# Pairing a minibinder with the strand and helix of a halobacterial output domain

A β-strand edge lying beside a helix poses a mixed chemical problem: the strand offers backbone hydrogen bonds, the seam between them offers hydrophobic side chains, and the acidic rim prefers water or a countercharge. The target presenting this site was a halobacterial output domain-containing protein from Natrinema versiforme, and the binder had 68 residues.

Target sequence: MSDRGPIEYDIETNTYRVQYDFASVEPSVAVVDVLESITERESATLPPLYEVIDPEGLDTVLEHAQRATHTQQLSVSFRYHEFLVTVSGDGTIEVAVIEDEGSSDE

Starting binder: HNNRVTVKYVLDVKLPNGKTFYIGLNITVDSKKEFEKIRKGVERLMEKYEELLEKRIKESEEEVKAAQ

Structure prediction before any mutation:
């Protein structure tokens, strides 16, 4: 089982970037893992990913994209609280911190 | 032949309470056959997005009513 890559932070875009091997870990699990690392929260204290995106759907789409012969040009983007999460078929997860002036909800 | 398929699915909706609901999916695969392999996953994602949107619209409408 290969390890997750380091979490890199791009201060110009306020974006965290990390590489996973989706053959070794499901994309939905990887999303939770990176969000826990960035927010320093345990998975039990994060709002459930299921309330934002269907984890089975995410995993199915990304798993099949890995089997494509040439490119992993697939990405799924969704908003999770103050974050914009982008999951790419090549194993890259990007988490951009978004400041939404109208957002005051929990 | 290269029959690459690109699908973009975006819900960018201004809710009745003035807030924005955004979900995006951007897919490019090498062929229609490859897209069919992921179609079910895409459909699940879209169904979830639509369910969330319906819930958020209803909640937003209730908030507006309560304020009147």
């Amino acid at each position: 089982m290969s390890d997750r890559g380091p979490i890199e932070y791009d201060i110009e875009t306020n974006t965290y970037r990390v590489q996973y091997d989706f053959a070794s870990v499901e994309p939905s699990v990887a999303v939770v893992d990176v969000l826990e690392s960035i927010t320093e929260r345990e998975s039990a204290t994060l709002p459930p990913l299921y309330e934002v995106i269907d984890p089975e759907g995410l995993d199915t789409v990304l798993e099949h994209a890995q089997r494509a012969t040439h490119t992993q040009q697939l990405s799924v983007s969704f908003r999770y609280h103050e974050f914009l999460v982008t999951v790419s078929g090549d194993g890259t997860i990007e988490v951009a911190v978004i400041e939404d002036e109208g957002s005051s909800d929990e | 032949h290269n029959n690459r398929v690109t699908v973009k699915y975006v819900l960018d909706v201004k809710l009745p309470n003035g807030k924005t609901f955004y979900i995006g999916l951007n897919i490019t695969v090498d062929s229609k056959k490859e897209f069919e392999k992921i179609r079910k996953g895409v459909e699940r994602l879209m169904e979830k997005y639509e369910e969330l949107l319906e819930k958020r619209i209803k909640e937003s409408e209730e908030e507006v009513k309560a304020a009147q």

All structures and binding effects were modelled in silico rather than measured.

Initially, the binder's second strand paired with target Ser75 and Ser77, while its helix lay against target Ile53, Gly57, Leu58, Val61 and His64. Every mutation below was in the binder, and each mutant was compared with its parent, the best design up to that point.

## Leu52 to Ile

Changing helical Leu52 to Ile left predicted affinity about the same. Leucine had rested against target Glu51 and Val52, whereas isoleucine met target Ile53. Binder Ile38 and Lys48 also lost contacts, but the rearrangement had no evident net cost. Leucine stayed.

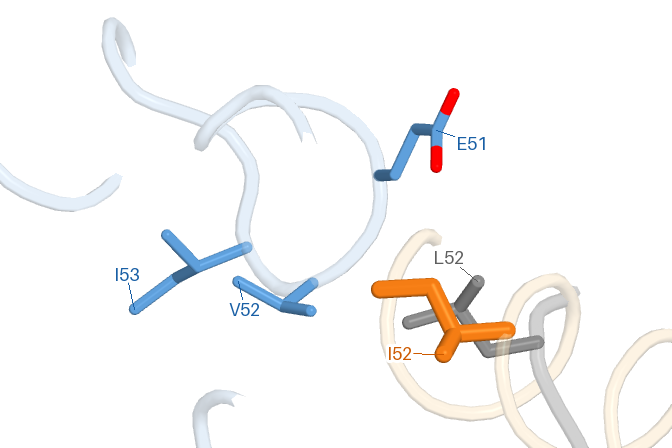
Leu52 to Ile near target Glu51, Val52 and Ile53, with the old side chain gray, the new one orange and target residues blue. Dashes in these pictures mark polar contacts in a single prediction; the text follows the consensus of the predictions, so the two can differ.

## Lys37 to Glu

The Lys37 to Glu mutant ranked level with the parent and was not kept. Both helix side chains leaned on target His64, and glutamate added a hydrogen bond to it. An exposed bond competes with water, which may explain why it brought no advantage.

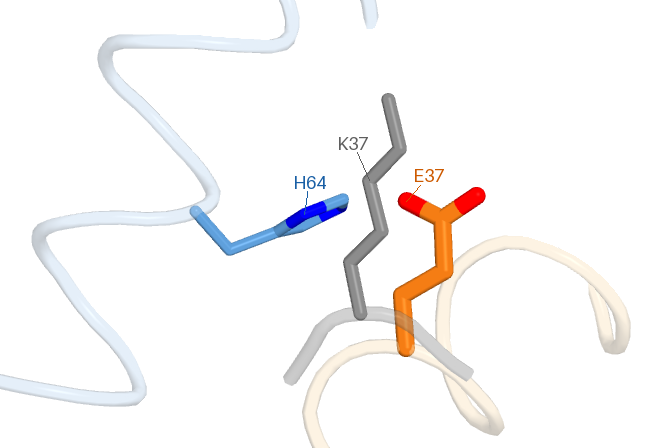
Lys37 to Glu beside target His64.

## Leu45 to Val

For Leu45 to Val, the predicted effect was neutral. Leucine had reached from the helix to target Ile53, Gly57 and Leu58; the shorter valine retained only Gly57. The contacts did not explain why this loss was tolerated, and the parent stood.

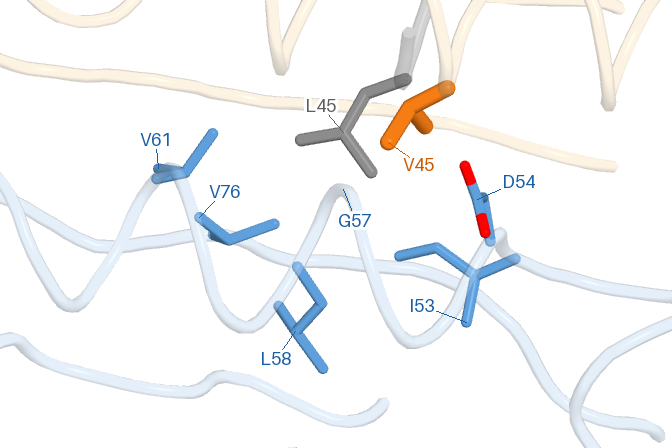
Leu45 to Val facing target Ile53, Gly57 and Leu58.

## Lys37 to Gly

Replacing Lys37 with Gly made little difference to the ranking. Contact with target His64 nearly vanished, and the binder strand gained a backbone bond to target Ser77 while losing packing against Leu74 and Val76. Lysine was retained, although it seemed dispensable.

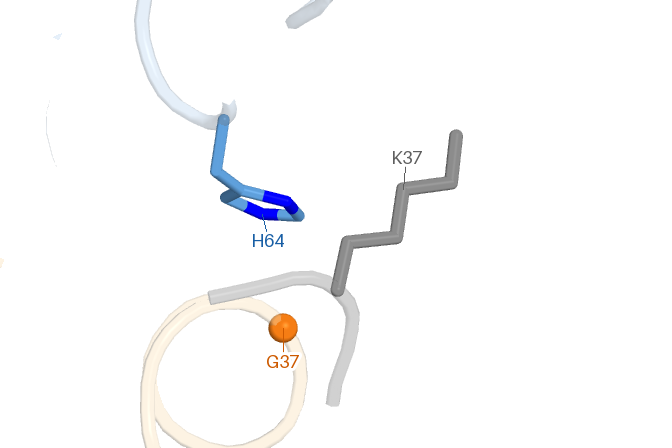
Lys37 to Gly next to target His64.

## Ile23 to Phe

With Ile23 changed to Phe, the binder was predicted to bind much more tightly. This second-strand isoleucine had only grazed target Val52 and Ser77. The larger ring reached target Ile53 and Val76, plausibly filling the hydrophobic seam between helix and strand. Binder Thr20 and Tyr22 also gained contacts with target Arg79 and Ser77, respectively, though a few contacts elsewhere lapsed. This mutant became the parent.

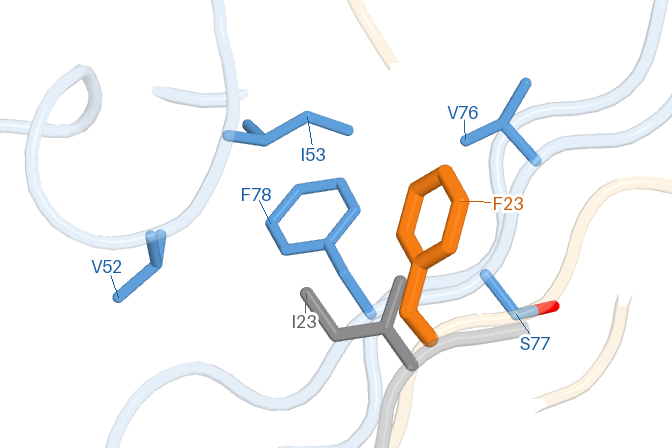
Ile23 to Phe among target Val52, Ile53, Val76, Ser77 and Phe78.

## Thr28 to Ile, Asp30 to Thr, Ile38 to Asn and Leu52 to Tyr

These four mutations together ranked worse and were dropped. Loop residue Asp30 had hydrogen-bonded to target Thr69, Thr71 and Gln72, and threonine lost those bonds. On the helix, polar Asn38 gave up isoleucine's packing against target Val61. Ile28 preserved the backbone pairing with target Gln73, and Tyr52 kept leucine's partners. Either loss could have mattered, but neither was tested alone.

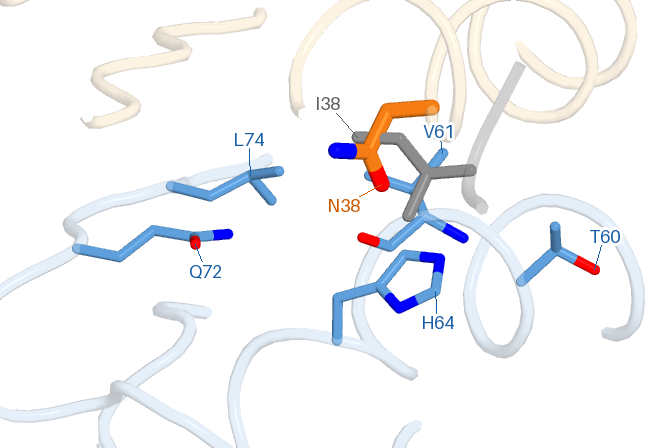
Ile38 to Asn near target Val61, His64 and Leu74.

## Arg4 to Pro, Phe23 to Ala, Ile27 to Leu and Met46 to Ile

Predicted affinity was essentially unchanged for this combination, which was not adopted. Ala23 surrendered the ring's packing on target Ile53 and Val76, while Leu27 still covered target Leu74. Positions 4 and 46 had little or no target contact before or after. A new hydrogen bond from binder Tyr49 to the target Ser77 backbone may have compensated; the ring was evidently not essential in every background.

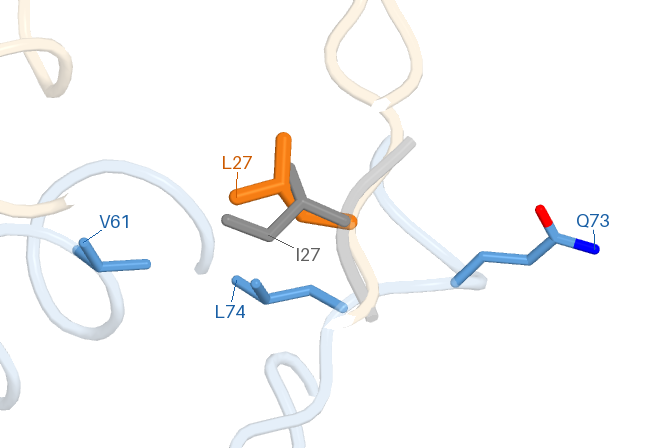
Ile27 to Leu near target Val61, Gln73 and Leu74.

## Asp30 to Glu, Val42 to Pro, Arg44 to Leu and Leu45 to Ile

This mutant ranked far lower and was discarded. No reliable bound arrangement emerged. Leu44 could not reproduce arginine's salt bridges to target Asp54 and Glu56, and Pro42, lacking an amide hydrogen, may have disrupted the helix. Asp30's hydrogen bonds and Leu45's packing were also at stake, so the cause remained unresolved.

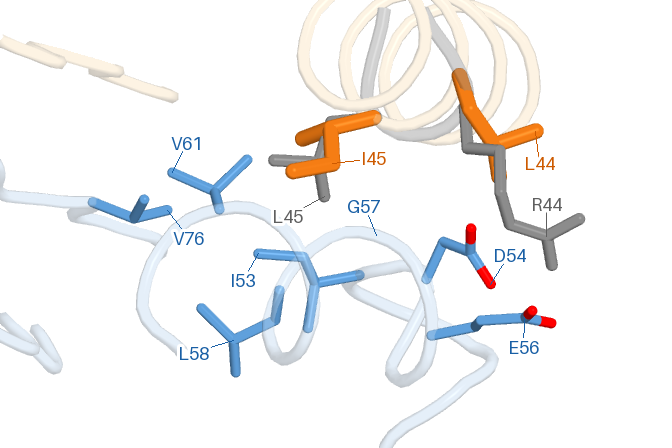
Leu45 to Ile and Arg44 to Leu, laid onto the parent's pose, near target Asp54, Glu56, Gly57 and Leu58.

## Thr20 to Ser

Thr20 to Ser had a positive predicted effect and was carried forward. Removing a methyl group from this second-strand residue turned its hydrogen bond with target Arg79 into a glancing contact, while binder Arg4 gained packing on target Thr71. These small shifts did not clearly account for the improvement.

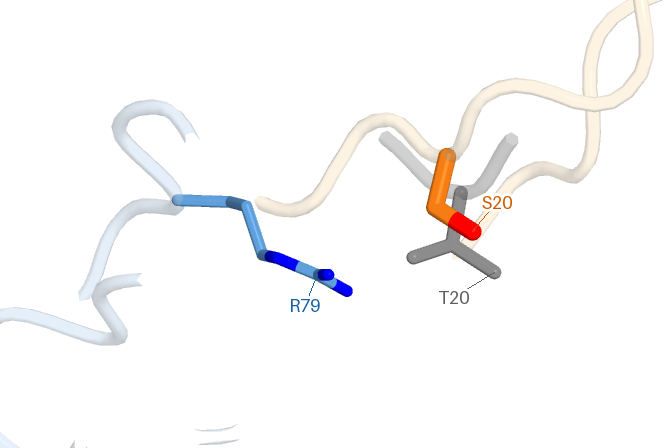
Thr20 to Ser beside target Arg79.

## Gly24 to Asn

Predicted affinity was much lower for Gly24 to Asn, so glycine remained. The backbone pairing with target Ser77 survived, but binder Leu45 lost contact with target Val76. Asparagine may have fitted poorly at the strand junction, shifting the packing nearby.

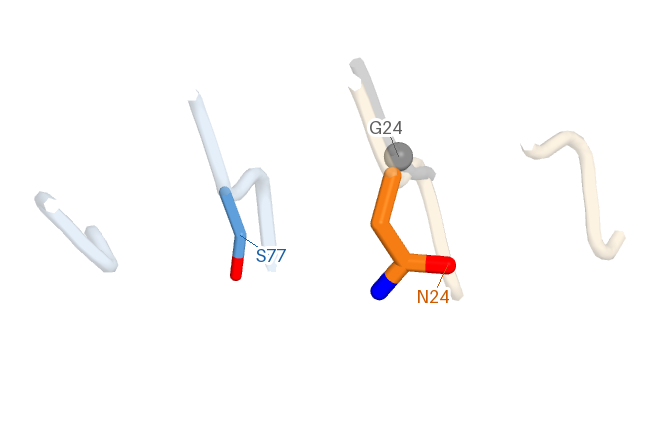
Gly24 to Asn opposite target Ser77.

## Glu34 to Gln

The Glu34 to Gln mutant ranked lower and was set aside. This helix glutamate had only brushed target Gln72, and glutamine found no lasting partner. The binder was modelled in a different pose, so removing the charge may have acted indirectly.

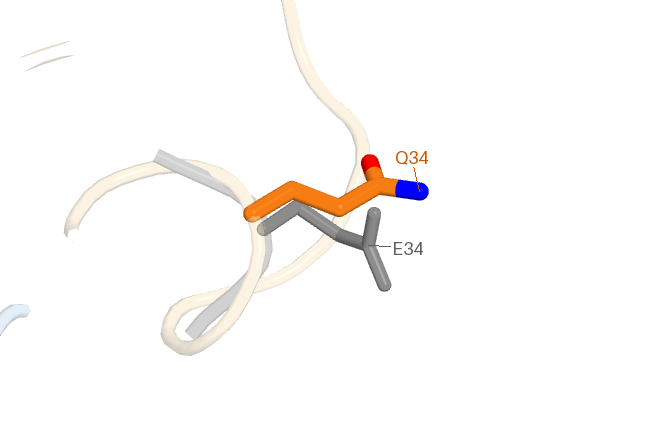
Glu34 to Gln, with the old binder laid onto the new pose and no target residue close enough to draw.

## Phe23 to Trp, Arg44 to Asp, Leu45 to Phe and Leu52 to Ala

Together, these mutations were predicted to bind far more weakly, and the parent was kept. The binder could not be placed with confidence. Asp44 would put negative charge beside arginine's former partners, target Asp54 and Glu56. Phe45 might crowd leucine's site among target Gly57, Leu58, Val61 and Val76. Trp23 added bulk where phenylalanine now made only light contact, and Ala52 shortened the side chain meeting target Val52. Their effects could not be separated.

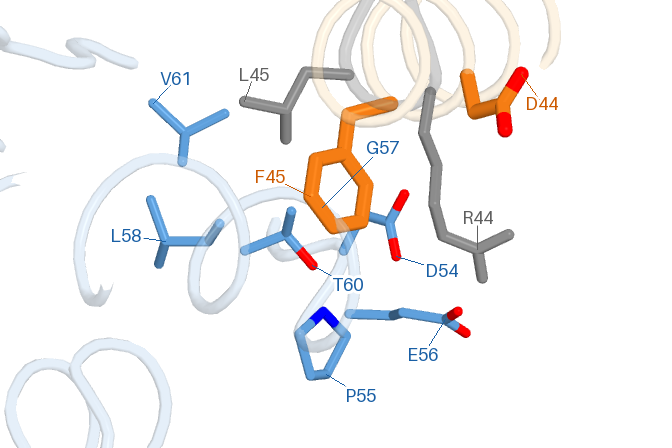
Leu45 to Phe and Arg44 to Asp, laid onto the parent's pose, near target Asp54, Glu56, Leu58 and Val61.

## Leu52 to Ile in the Ser20, Phe23 background

In this parent, Leu52 to Ile ranked much worse and was rejected. Isoleucine kept contact with target Val52 and added Ile53, yet binder Arg4, Arg44 and Leu45 lost packing on target Thr71, Gly57 and Val61, respectively. Since the same mutation had been neutral earlier, its cost apparently depended on how the rest of the binder sat.

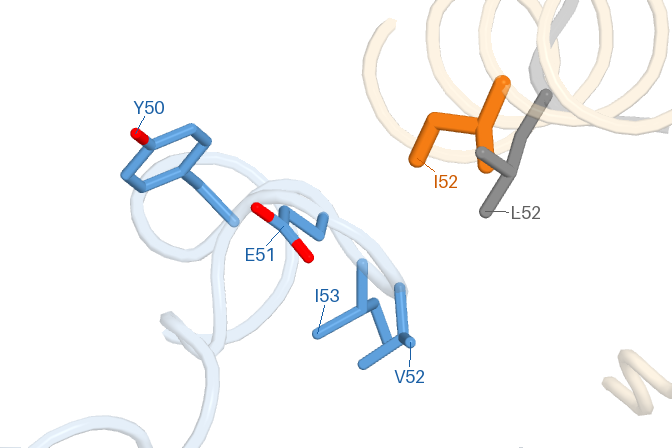
Leu52 to Ile near target Tyr50, Glu51, Val52 and Ile53.

## Val42 to Trp

Val42 to Trp had a strongly negative predicted effect and was not retained. Despite its size, tryptophan only skimmed target Val61, as valine had. Binder Asp30 lost its backbone bond with target Gln72, and Arg4 and Arg44 lost packing. The bulky ring may have disturbed the helix's seating without burying useful target surface.

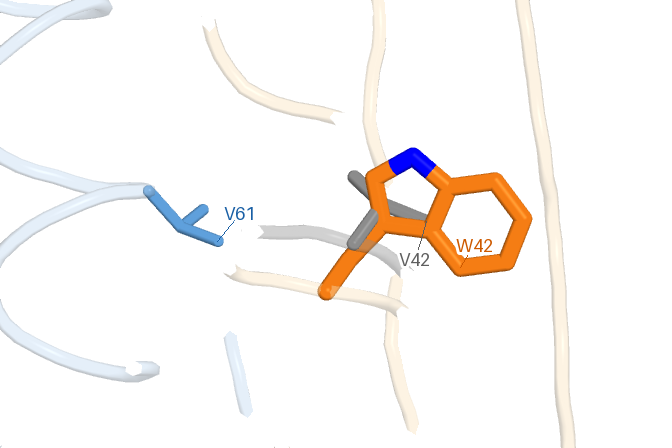
Val42 to Trp beside target Val61.

## Arg4 to Lys, Thr6 to Ile, Gly24 to Ala and Asn26 to Asp

Predicted affinity was higher with these four mutations, and all were kept. Lys4 preserved the hydrogen bond to the target Thr71 backbone, Ile6 stayed clear of the target, and Ala24 and Asp26 maintained pairing with target Ser77 and Ser75. No new contact explained the gain. Isoleucine and alanine favor strands more than glycine does, and might have steadied the binder's sheet, but no mutation could be credited individually.

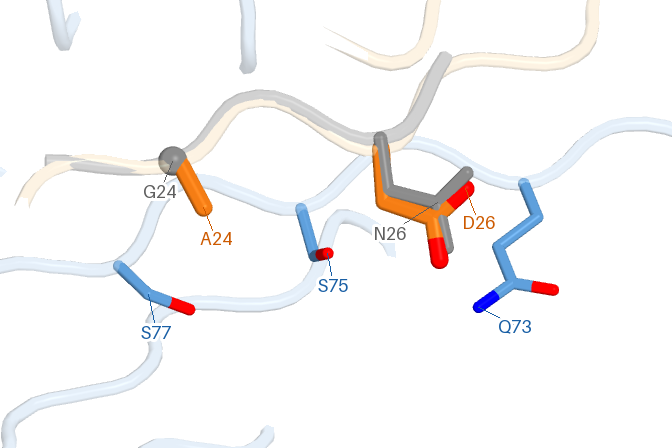
Gly24 to Ala and Asn26 to Asp along target Gln73, Ser75 and Ser77.

## Ser20 to Ala, Asp26 to Pro, Gly41 to Pro and Arg56 to Leu

This set ranked far below the parent and was abandoned. No dependable complex was obtained. Pro26 removed an amide hydrogen where the strand had paired with target Ser75, and Pro41 could have kinked the helix facing target Gly57 and Val61. Ser20 and Arg56 had made only marginal contacts, leaving the prolines as plausible but unproven causes.

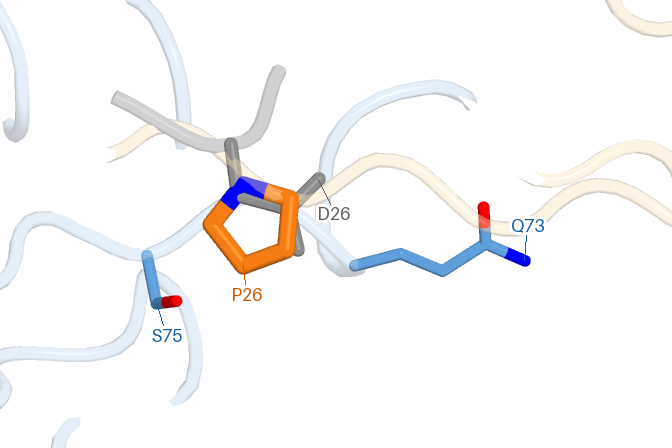
Asp26 to Pro opposite target Gln73 and Ser75.

## What this target wants from a binder

The best design carried Lys4, Ile6, Ser20, Phe23, Ala24 and Asp26. It ranked far above the start, with a confidently predicted interface.

Final binder: HNNKVIVKYVLDVKLPNGKSFYFALDITVDSKKEFEKIRKGVERLMEKYEELLEKRIKESEEEVKAAQ

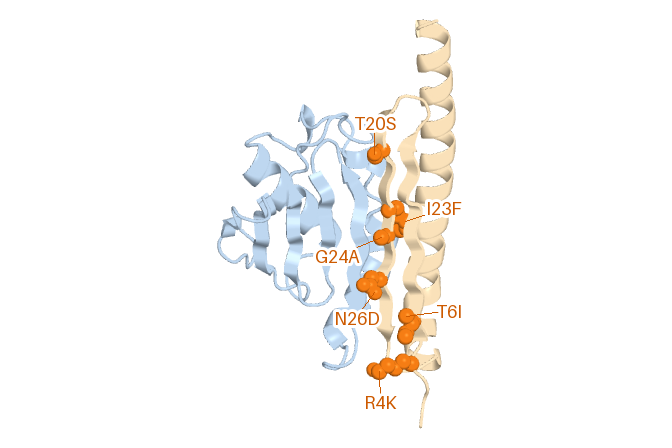
The final complex, with the target pale blue, the binder pale orange and side chains that differ from the start as orange spheres.

The predictions favored an unbroken binder strand, with positions 22, 24, 26 and 28 pairing with target Arg79, Ser77, Ser75 and Gln73. Position 24 accepted glycine or alanine. Phenylalanine at 23 gave a large gain alone, although its direct contacts later faded.

Hydrophobic side chains lined the seam in the favored model: binder Leu25, Ile27 and Val29 covered target Val76 and Leu74, Ile38 met target Val61, Leu45 met target Gly57 and Leu58, and Tyr49 and Leu52 met target Val52. At the rim, binder Arg44 formed salt bridges with target Asp54 and Glu56, Lys55 paired with target Glu51, and Asp30 hydrogen-bonded to the target's Thr69 to Gln72 loop. Position 37 was permissive.

The predictions disfavored Asn24, Gln34, Trp42 and, in the later background, Ile52. Combinations that put proline within the strand or helix, or removed the positive charge at 44, also ranked far lower, though those changes were never isolated.